# Exploring mutations in a nanobody against profilin

Target, profilin: MAGWNAYIDNLMADGTCQDAAIVGYKDSPSVWAAVPGKTFVKSRPAEVAVLVGKDRSSFFVNGLTLGGQKCSVIRDSLLLDGEYTMDLRTKSTGGAPTFNLTVTMTAKTLVLLMGKEGVHGGLINKKCYEMASHLRRSQY

Starting nanobody (numbered sequentially, not by an antibody scheme): QLQLVESGGGLVQAGGSLRLSCTASGSASSAGWFRQGPGKEREFVAYIFFSDGSTYYADSVKGRFTISRDNAKNTLYLQMNSLKSEDTAVYYCAAIDLQNLIKYVWGKGTRVTVSS

Structure prediction before any mutation:
């Protein structure tokens, strides 16, 4: 428990991001660590199943949710060897700001990262990718 | 233990230039510059990943600021051109070493004041 929170602290430390989580996706999906009181901590097994599911096309039309937050899928390489990333943007109405987010997959986990308003999606992708690469080297 | 020391801040007229330096003692995998203006929260300015040299900038500084790194000197730079009064802030460098699950390390900051 305390060890997994260190990864969340790491992702959040520079102030570029507003939310982060590490989620187990195998067997019975569950949140292993997340920013408390934010969106990703509320992620449900059905939402995780959509992320790792075999259907890689429906969510481009319909979107998906994470912790109840509706998102558009911008790019999907989550199941692609050597990439393992999926880029998304939150949906909003009435001119409210949207945020870039990335999901990455490791052997045992998904790493979820959401940027603050105005933070470039490429930065969020790179941060998420580098954390996932670290976890993969550590056998997760 | 990774430690960071910023330098190069000062008073400069609008339209002028400054170069900030951040010297590291220890290893890191990525690093960036951040700033905190009067009455504002700390905000992202520029970031560089050491693995491939890719760089990212806040919209407010694109085209005016350039982040760079001298690996041999273990030093991070921020070249600031065409300075504006809204660039007045304390500038911090921050870096991380992911291989050791290392907490983010912050410098103490260097003050930049842009006068009209």
């Amino acid at each position: 428990m305390a060890g997994w929170n260190a990864y969340i602290d790491n992702l959040m430390a520079d102030g570029t991001c507003q939310d982060a989580a590490i989620v187990g996706y195998k067997d019975s999906p569950s949140v292993w660590a997340a920013v408390p009181g934010k969106t990703f901590v509320k992620s449900r097994p059905a939402e995780v199943a959509v992320l790792v599911g075999k259907d890689r096309s429906s969510f481009f039309v319909n979107g998906l949710t994470l912790g109840g937050q509706k998102c558009s899928v911008i790019r999907d390489s989550l199941l692609l060897d050597g990439e393992y990333t999926m880029d998304l943007r939150t949906k909003s109405t009435g001119g409210a700001p949207t945020f870039n987010l990335t999901v990455t997959m490791t052997a045992k986990t998904l790493v979820l990262l959401m940027g603050k308003e105005g933070v470039h999606g490429g930065l969020i992708n790179k941060k998420c990718y580098e954390m996932a690469s670290h976890l993969r080297r550590s056998q997760y | 233990q990774l430690q960071l020391v910023e330098s190069g801040g000062g008073l400069v007229q609008a339209g002028g230039s400054l170069r900030l330096s951040c010297t590291a003692s220890g290893s890191a995998s990525s690093a960036g510059w951040f700033r905190q203006g009067p009455g504002k929260e700390r905000e992202f300015v520029a970031y560089i990943f050491f693995s491939d040299g890719s760089t990212y900038y806040a919209d407010s500084v694109k085209g005016r600021f350039t982040i760079s790194r001298d690996n041999a000197k273990n030093t991070l730079y921020l070249q600031m051109n065409s300075l504006k009064s809204e660039d007045t802030a304390v500038y911090y460098c921050a870096a991380i070493d992911l291989q050791n699950l290392i907490k983010y390390v912050w410098g103490k900051g260097t003050r930049v004041t842009v006068s009209s």

All structures and binding outcomes here are computed predictions, not laboratory measurements.

## 1. I102→L

Problem: What happens when binder I102 becomes its isomer, leucine?

Solution: Predicted affinity falls. L102 keeps the backbone hydrogen bond to target N10 and adds packing against A6 and Y7. However, binder I96 loses contact with target N10, binder L101 leaves target Y7, and binder L98 loses its backbone hydrogen bond to target H134. The different branching seems to unsettle the surrounding loop. The starting design remains the incumbent.

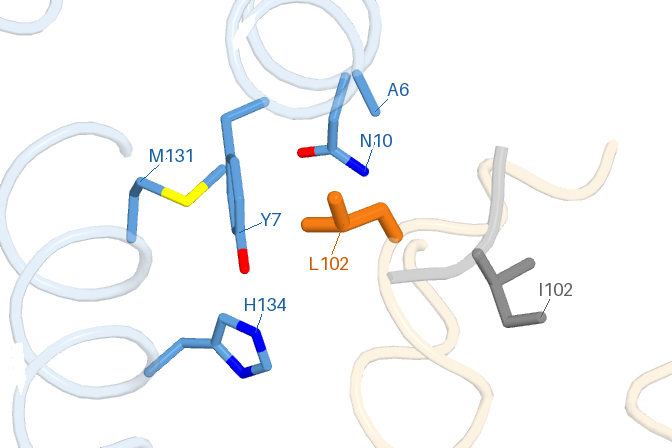
I102→L near target A6, Y7 and N10, with the old side chain gray, the new one orange and target residues blue. Each close-up shows one of several predicted models, with close polar atoms joined by dashes; a bond that most other predictions lack is treated as absent in the text.

## 2. F49→V and Y56→F

Problem: How does the binder fare with valine at 49 and phenylalanine at 56?

Solution: Predicted affinity is far lower, and the mutant is dropped. In the incumbent, F49 rests against target L123, K126, K127 and E130, while binder Y56 covers target H120, G122, L123 and K126. The mutant has no reliable pose, and either the lost ring or the lost hydroxyl could be responsible.

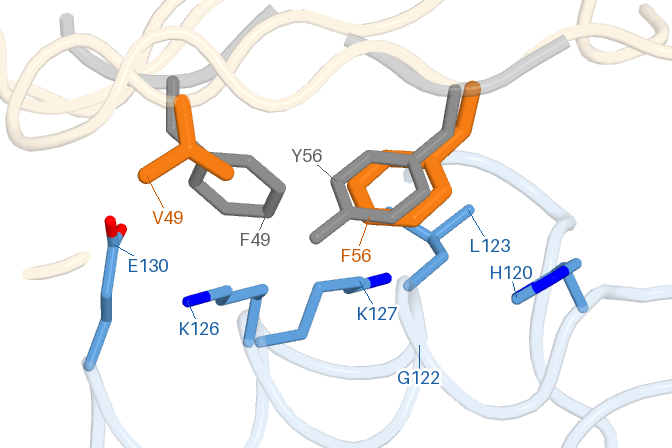
F49→V and Y56→F beside target H120, G122, L123, K126, K127 and E130.

## 3. F49→N and Y56→F

Problem: What if asparagine at binder position 49 accompanies Y56→F?

Solution: Predicted affinity again falls sharply, so the incumbent stays. No dependable complex emerges. A small amide probably cannot replace a ring lying against target L123 and the hydrocarbon stems of K126 and K127, although Y56→F may contribute.

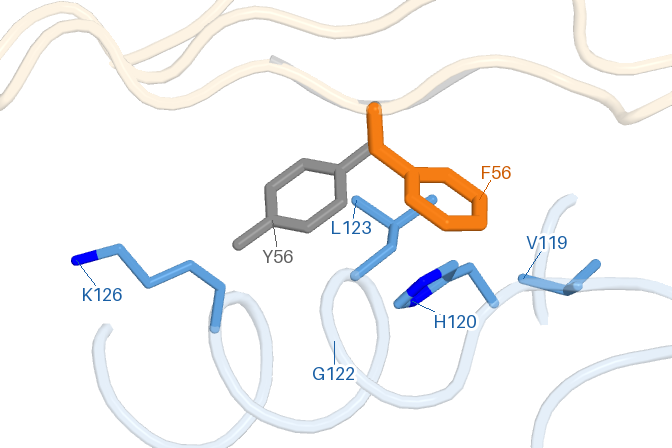
Y56→F, overlaid on the incumbent's pose, near target H120, G122, L123 and K126.

## 4. Y104→R

Problem: What does exchanging binder Y104 for arginine do?

Solution: This mutant has much lower predicted affinity and is set aside. Y104 lies against target A13 and D14 and hydrogen-bonds to D14. Arginine could in principle pair with that aspartate, yet the mutant cannot be placed with confidence. The flat ring's fit may matter more than a complementary charge.

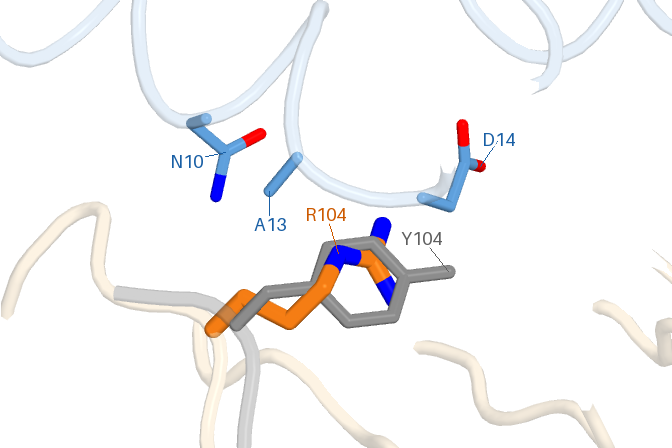
Y104→R with target N10, A13 and D14.

## 5. F49→I

Problem: What is the effect of isoleucine alone at binder position 49?

Solution: Predicted affinity falls steeply, and F49 is retained. Without the ring spanning target L123, K126, K127 and E130, the binding pose becomes uncertain. This single mutation suggests that hydrophobicity is not enough here, and that phenylalanine's shape counts.

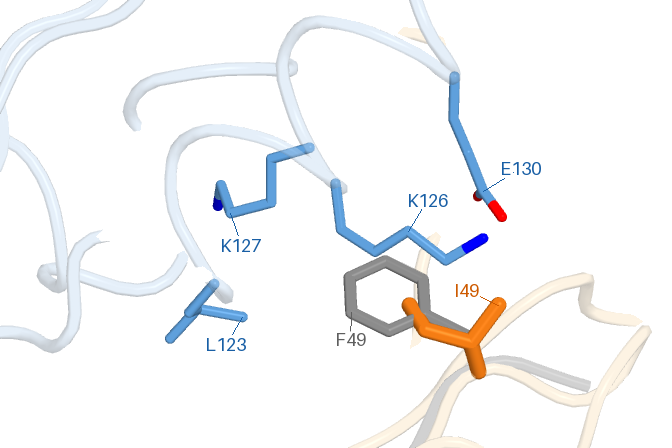
F49→I, overlaid on the incumbent's pose, with target L123, K126, K127 and E130.

## 6. I102→N

Problem: How does the binder respond to asparagine at 102?

Solution: Predicted affinity is much lower, leaving the incumbent unchanged. I102 bonds to target N10 through its backbone, which asparagine could also do, but no trustworthy pose results. A polar side chain may be ill suited to the nearby target A6 and Y7.

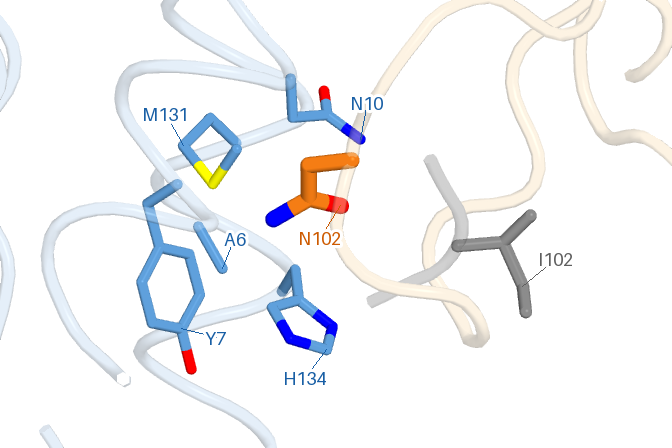
I102→N, overlaid on the incumbent's pose, near target A6, Y7 and N10.

## 7. I96→Q and L101→I

Problem: What follows from giving the binder glutamine at 96 and isoleucine at 101?

Solution: Predicted affinity rises, and both mutations enter the incumbent. Where I96 only pressed against target N10, binder Q96 hydrogen-bonds to it, a natural pairing of two amides. Binder I101 keeps leucine's contacts with target Y7 and H134, adding M131 and a backbone hydrogen bond to N10. Binder I102 also settles against target A6 and Y7, though binder L98 loses its backbone bond to target H134. Neither mutation can be credited separately.

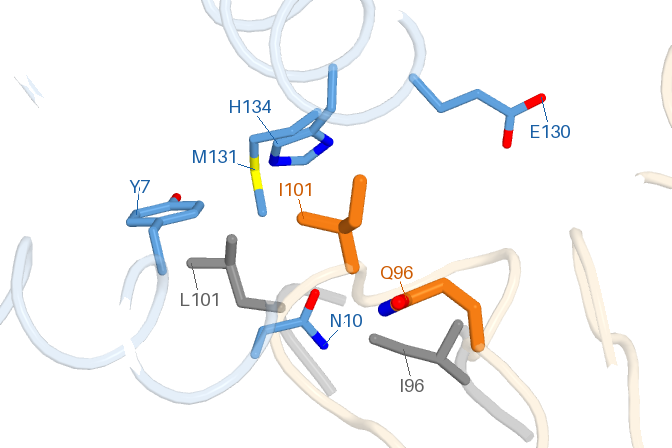
I96→Q and L101→I among target Y7, N10, M131 and H134.

## 8. S54→Q

Problem: What happens if binder S54 is lengthened to glutamine?

Solution: Predicted affinity falls a long way, so serine stays. S54 only grazes target K126, and glutamine finds no lasting partner on the target. Elsewhere, binder I101 loses contact with target M131. These modest changes do not explain so large a drop.

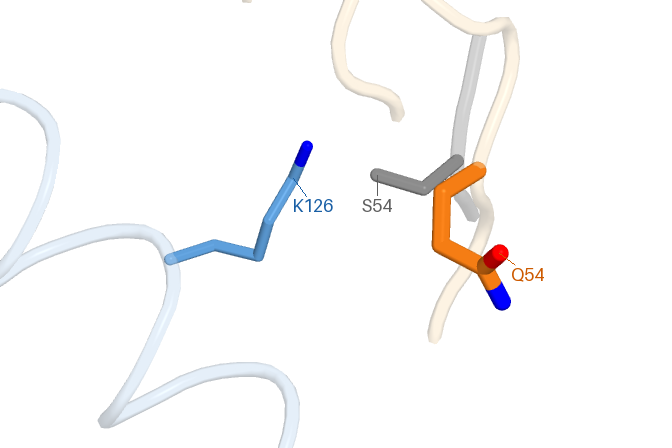
S54→Q beside target K126.

## 9. Y56→S

Problem: How does serine compare with tyrosine at binder position 56?

Solution: Predicted affinity is lower, and the incumbent keeps Y56. Of the ring's target partners, H120, G122, L123 and K126, serine retains only L123. Binder L98 gains contacts with target E130, M131 and H134, while binder I101 loses those with target Y7, N10 and M131. The losses appear to outweigh the gains.

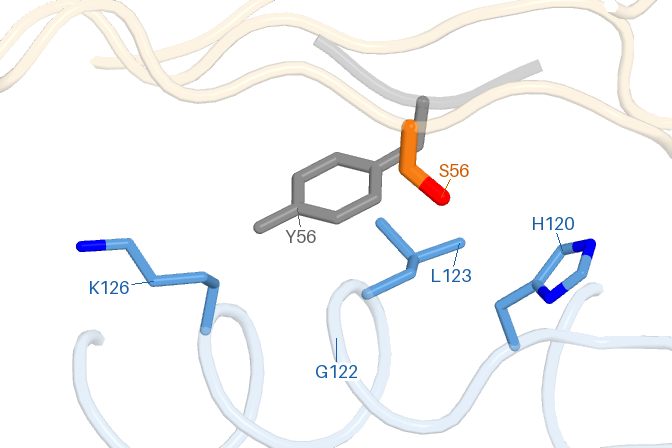
Y56→S with target H120, G122, L123 and K126.

## 10. Y47→V and F49→W

Problem: What comes of pairing valine at binder position 47 with tryptophan at 49?

Solution: A large fall in predicted affinity rules out the pair. Both original rings touch target L123, and the mutant has no convincing pose. Valine may leave a gap, or tryptophan may crowd the target helix, but the two effects cannot be separated.

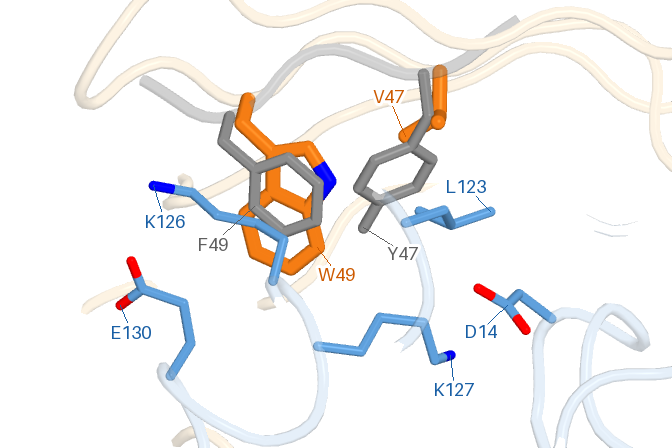
Y47→V and F49→W near target L123, K126, K127 and E130.

## 11. Y47→D and S51→R

Problem: How does the binder fare with aspartate at 47 and arginine at 51?

Solution: Predicted affinity is far lower, and neither mutation is kept. Binder Y47 normally leans on target L123, and binder S51 can hydrogen-bond to target E130. A charge beside leucine, or a long side chain replacing a compact one, could each be costly. Without a reliable pose, both remain conjecture.

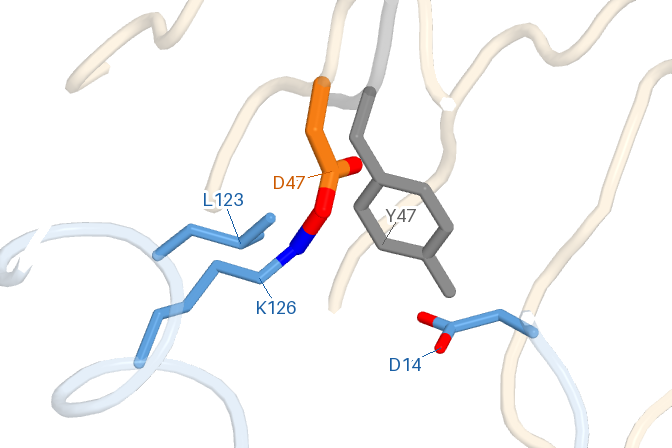
Y47→D with target D14, L123 and K126.

## 12. I101→P

Problem: What does proline do at binder position 101?

Solution: Predicted affinity rises sharply, making this mutant the incumbent. Like isoleucine, P101 touches target Y7, M131 and H134 and makes a backbone hydrogen bond to N10, so the contacts do not account for the gain. Proline may favor a turn that suits the bound loop.

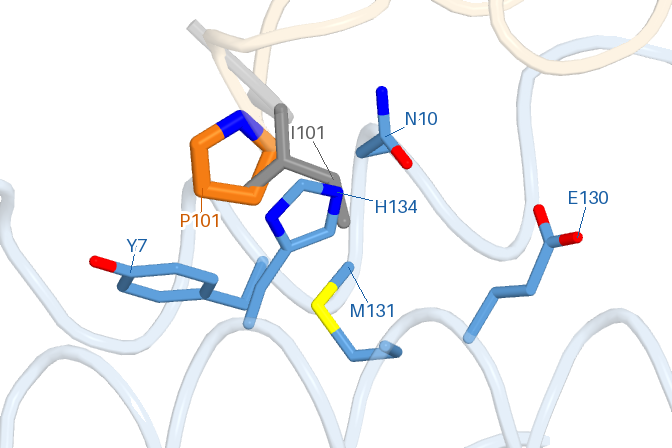
I101→P among target Y7, N10, M131 and H134.

## 13. S54→V and I102→V

Problem: What if binder positions 54 and 102 both become valine?

Solution: Predicted affinity falls heavily, and the incumbent stands. Binder I102 sits against target A6 and Y7, whereas binder S54 merely brushes target K126. The mutant's placement is uncertain. Trimming 102 may weaken packing, or branching at 54 may strain its loop.

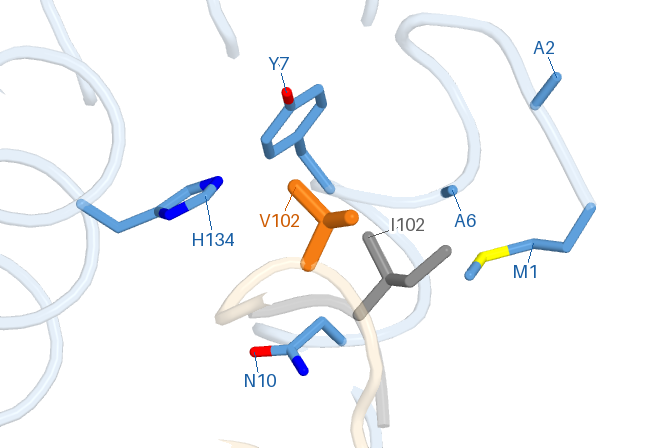
I102→V near target A6, Y7, N10 and H134.

## 14. P101→G

Problem: What is the effect of replacing binder P101 with glycine?

Solution: Predicted affinity is higher, and G101 joins the incumbent. Glycine gives up proline's contacts with target Y7, N10 and M131 and only skims H134. Meanwhile, binder L98 gains packing against target E130 and M131, and binder S51 gains a hydrogen bond to target E130. Since proline and glycine both suit turns, loop shape may matter more here than side-chain contact.

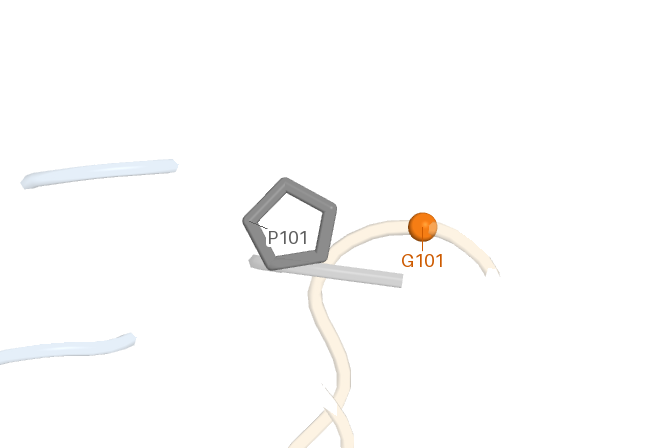
P101→G, with the previous binder overlaid on the new pose and no target residue close enough to draw.

## 15. Y56→R

Problem: How does the binder respond to arginine at 56?

Solution: Predicted affinity is much lower, so Y56 stays. Its ring covers target H120, G122, L123 and K126, while the mutant yields no dependable pose. Arginine may fit this patch poorly and be repelled by target K126.

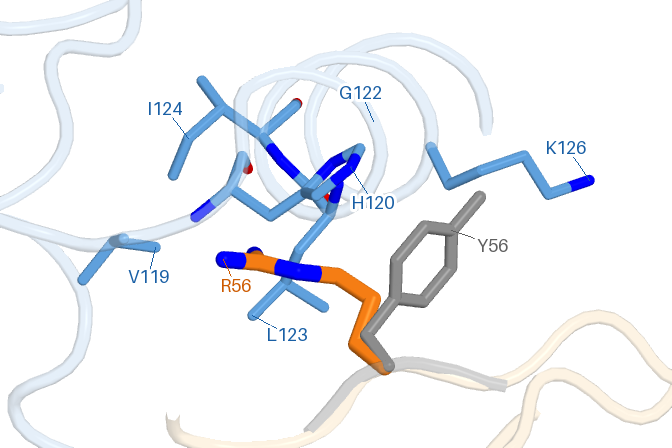
Y56→R, overlaid on the incumbent's pose, near target H120, G122, L123 and K126.

## What profilin wants from a binder

The best design carries I96→Q and L101→G, and its predicted affinity is far higher than the starting nanobody's.

Final sequence: QLQLVESGGGLVQAGGSLRLSCTASGSASSAGWFRQGPGKEREFVAYIFFSDGSTYYADSVKGRFTISRDNAKNTLYLQMNSLKSEDTAVYYCAAQDLQNGIKYVWGKGTRVTVSS

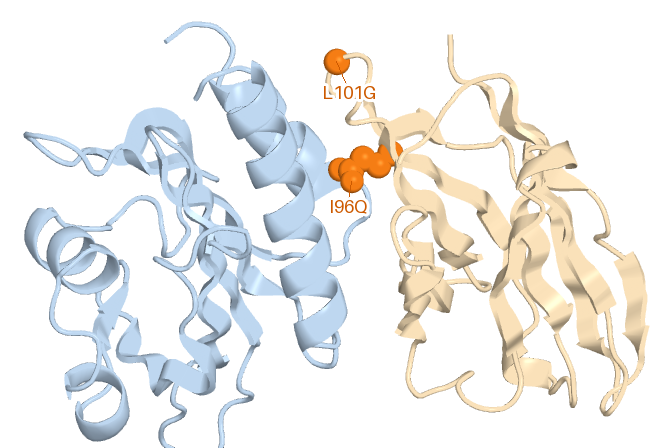
The final complex, with profilin pale blue, the binder pale orange and side chains that differ from the start as orange spheres.

The predictions favor aromatic cover around target L123 and K126, supplied by binder F44, Y47, F49 and Y56. Single mutations support the rings at 49 and 56 most directly. Alongside them, binder D52 forms a salt bridge with target K126, and binder S51 hydrogen-bonds to target E130. A second aromatic group, binder F34, Y104 and W106, surrounds target D14.

In the binder's long loop, the favored combination has an amide at 96 bonding to target N10, leucine at 98 against target E130, M131 and H134, and isoleucine at 102 against target A6, Y7, N10 and H134. Backbone hydrogen bonds link binder L98 to target H134 and R137, and binder K103 to target N10. At binder position 101, glycine does best, followed by proline.

The predictions argue against replacing the binder's rings at 49, 56 and 104 with small, aliphatic or charged side chains, exchanging I102 even for leucine, or enlarging S54, despite its slight contact with the target.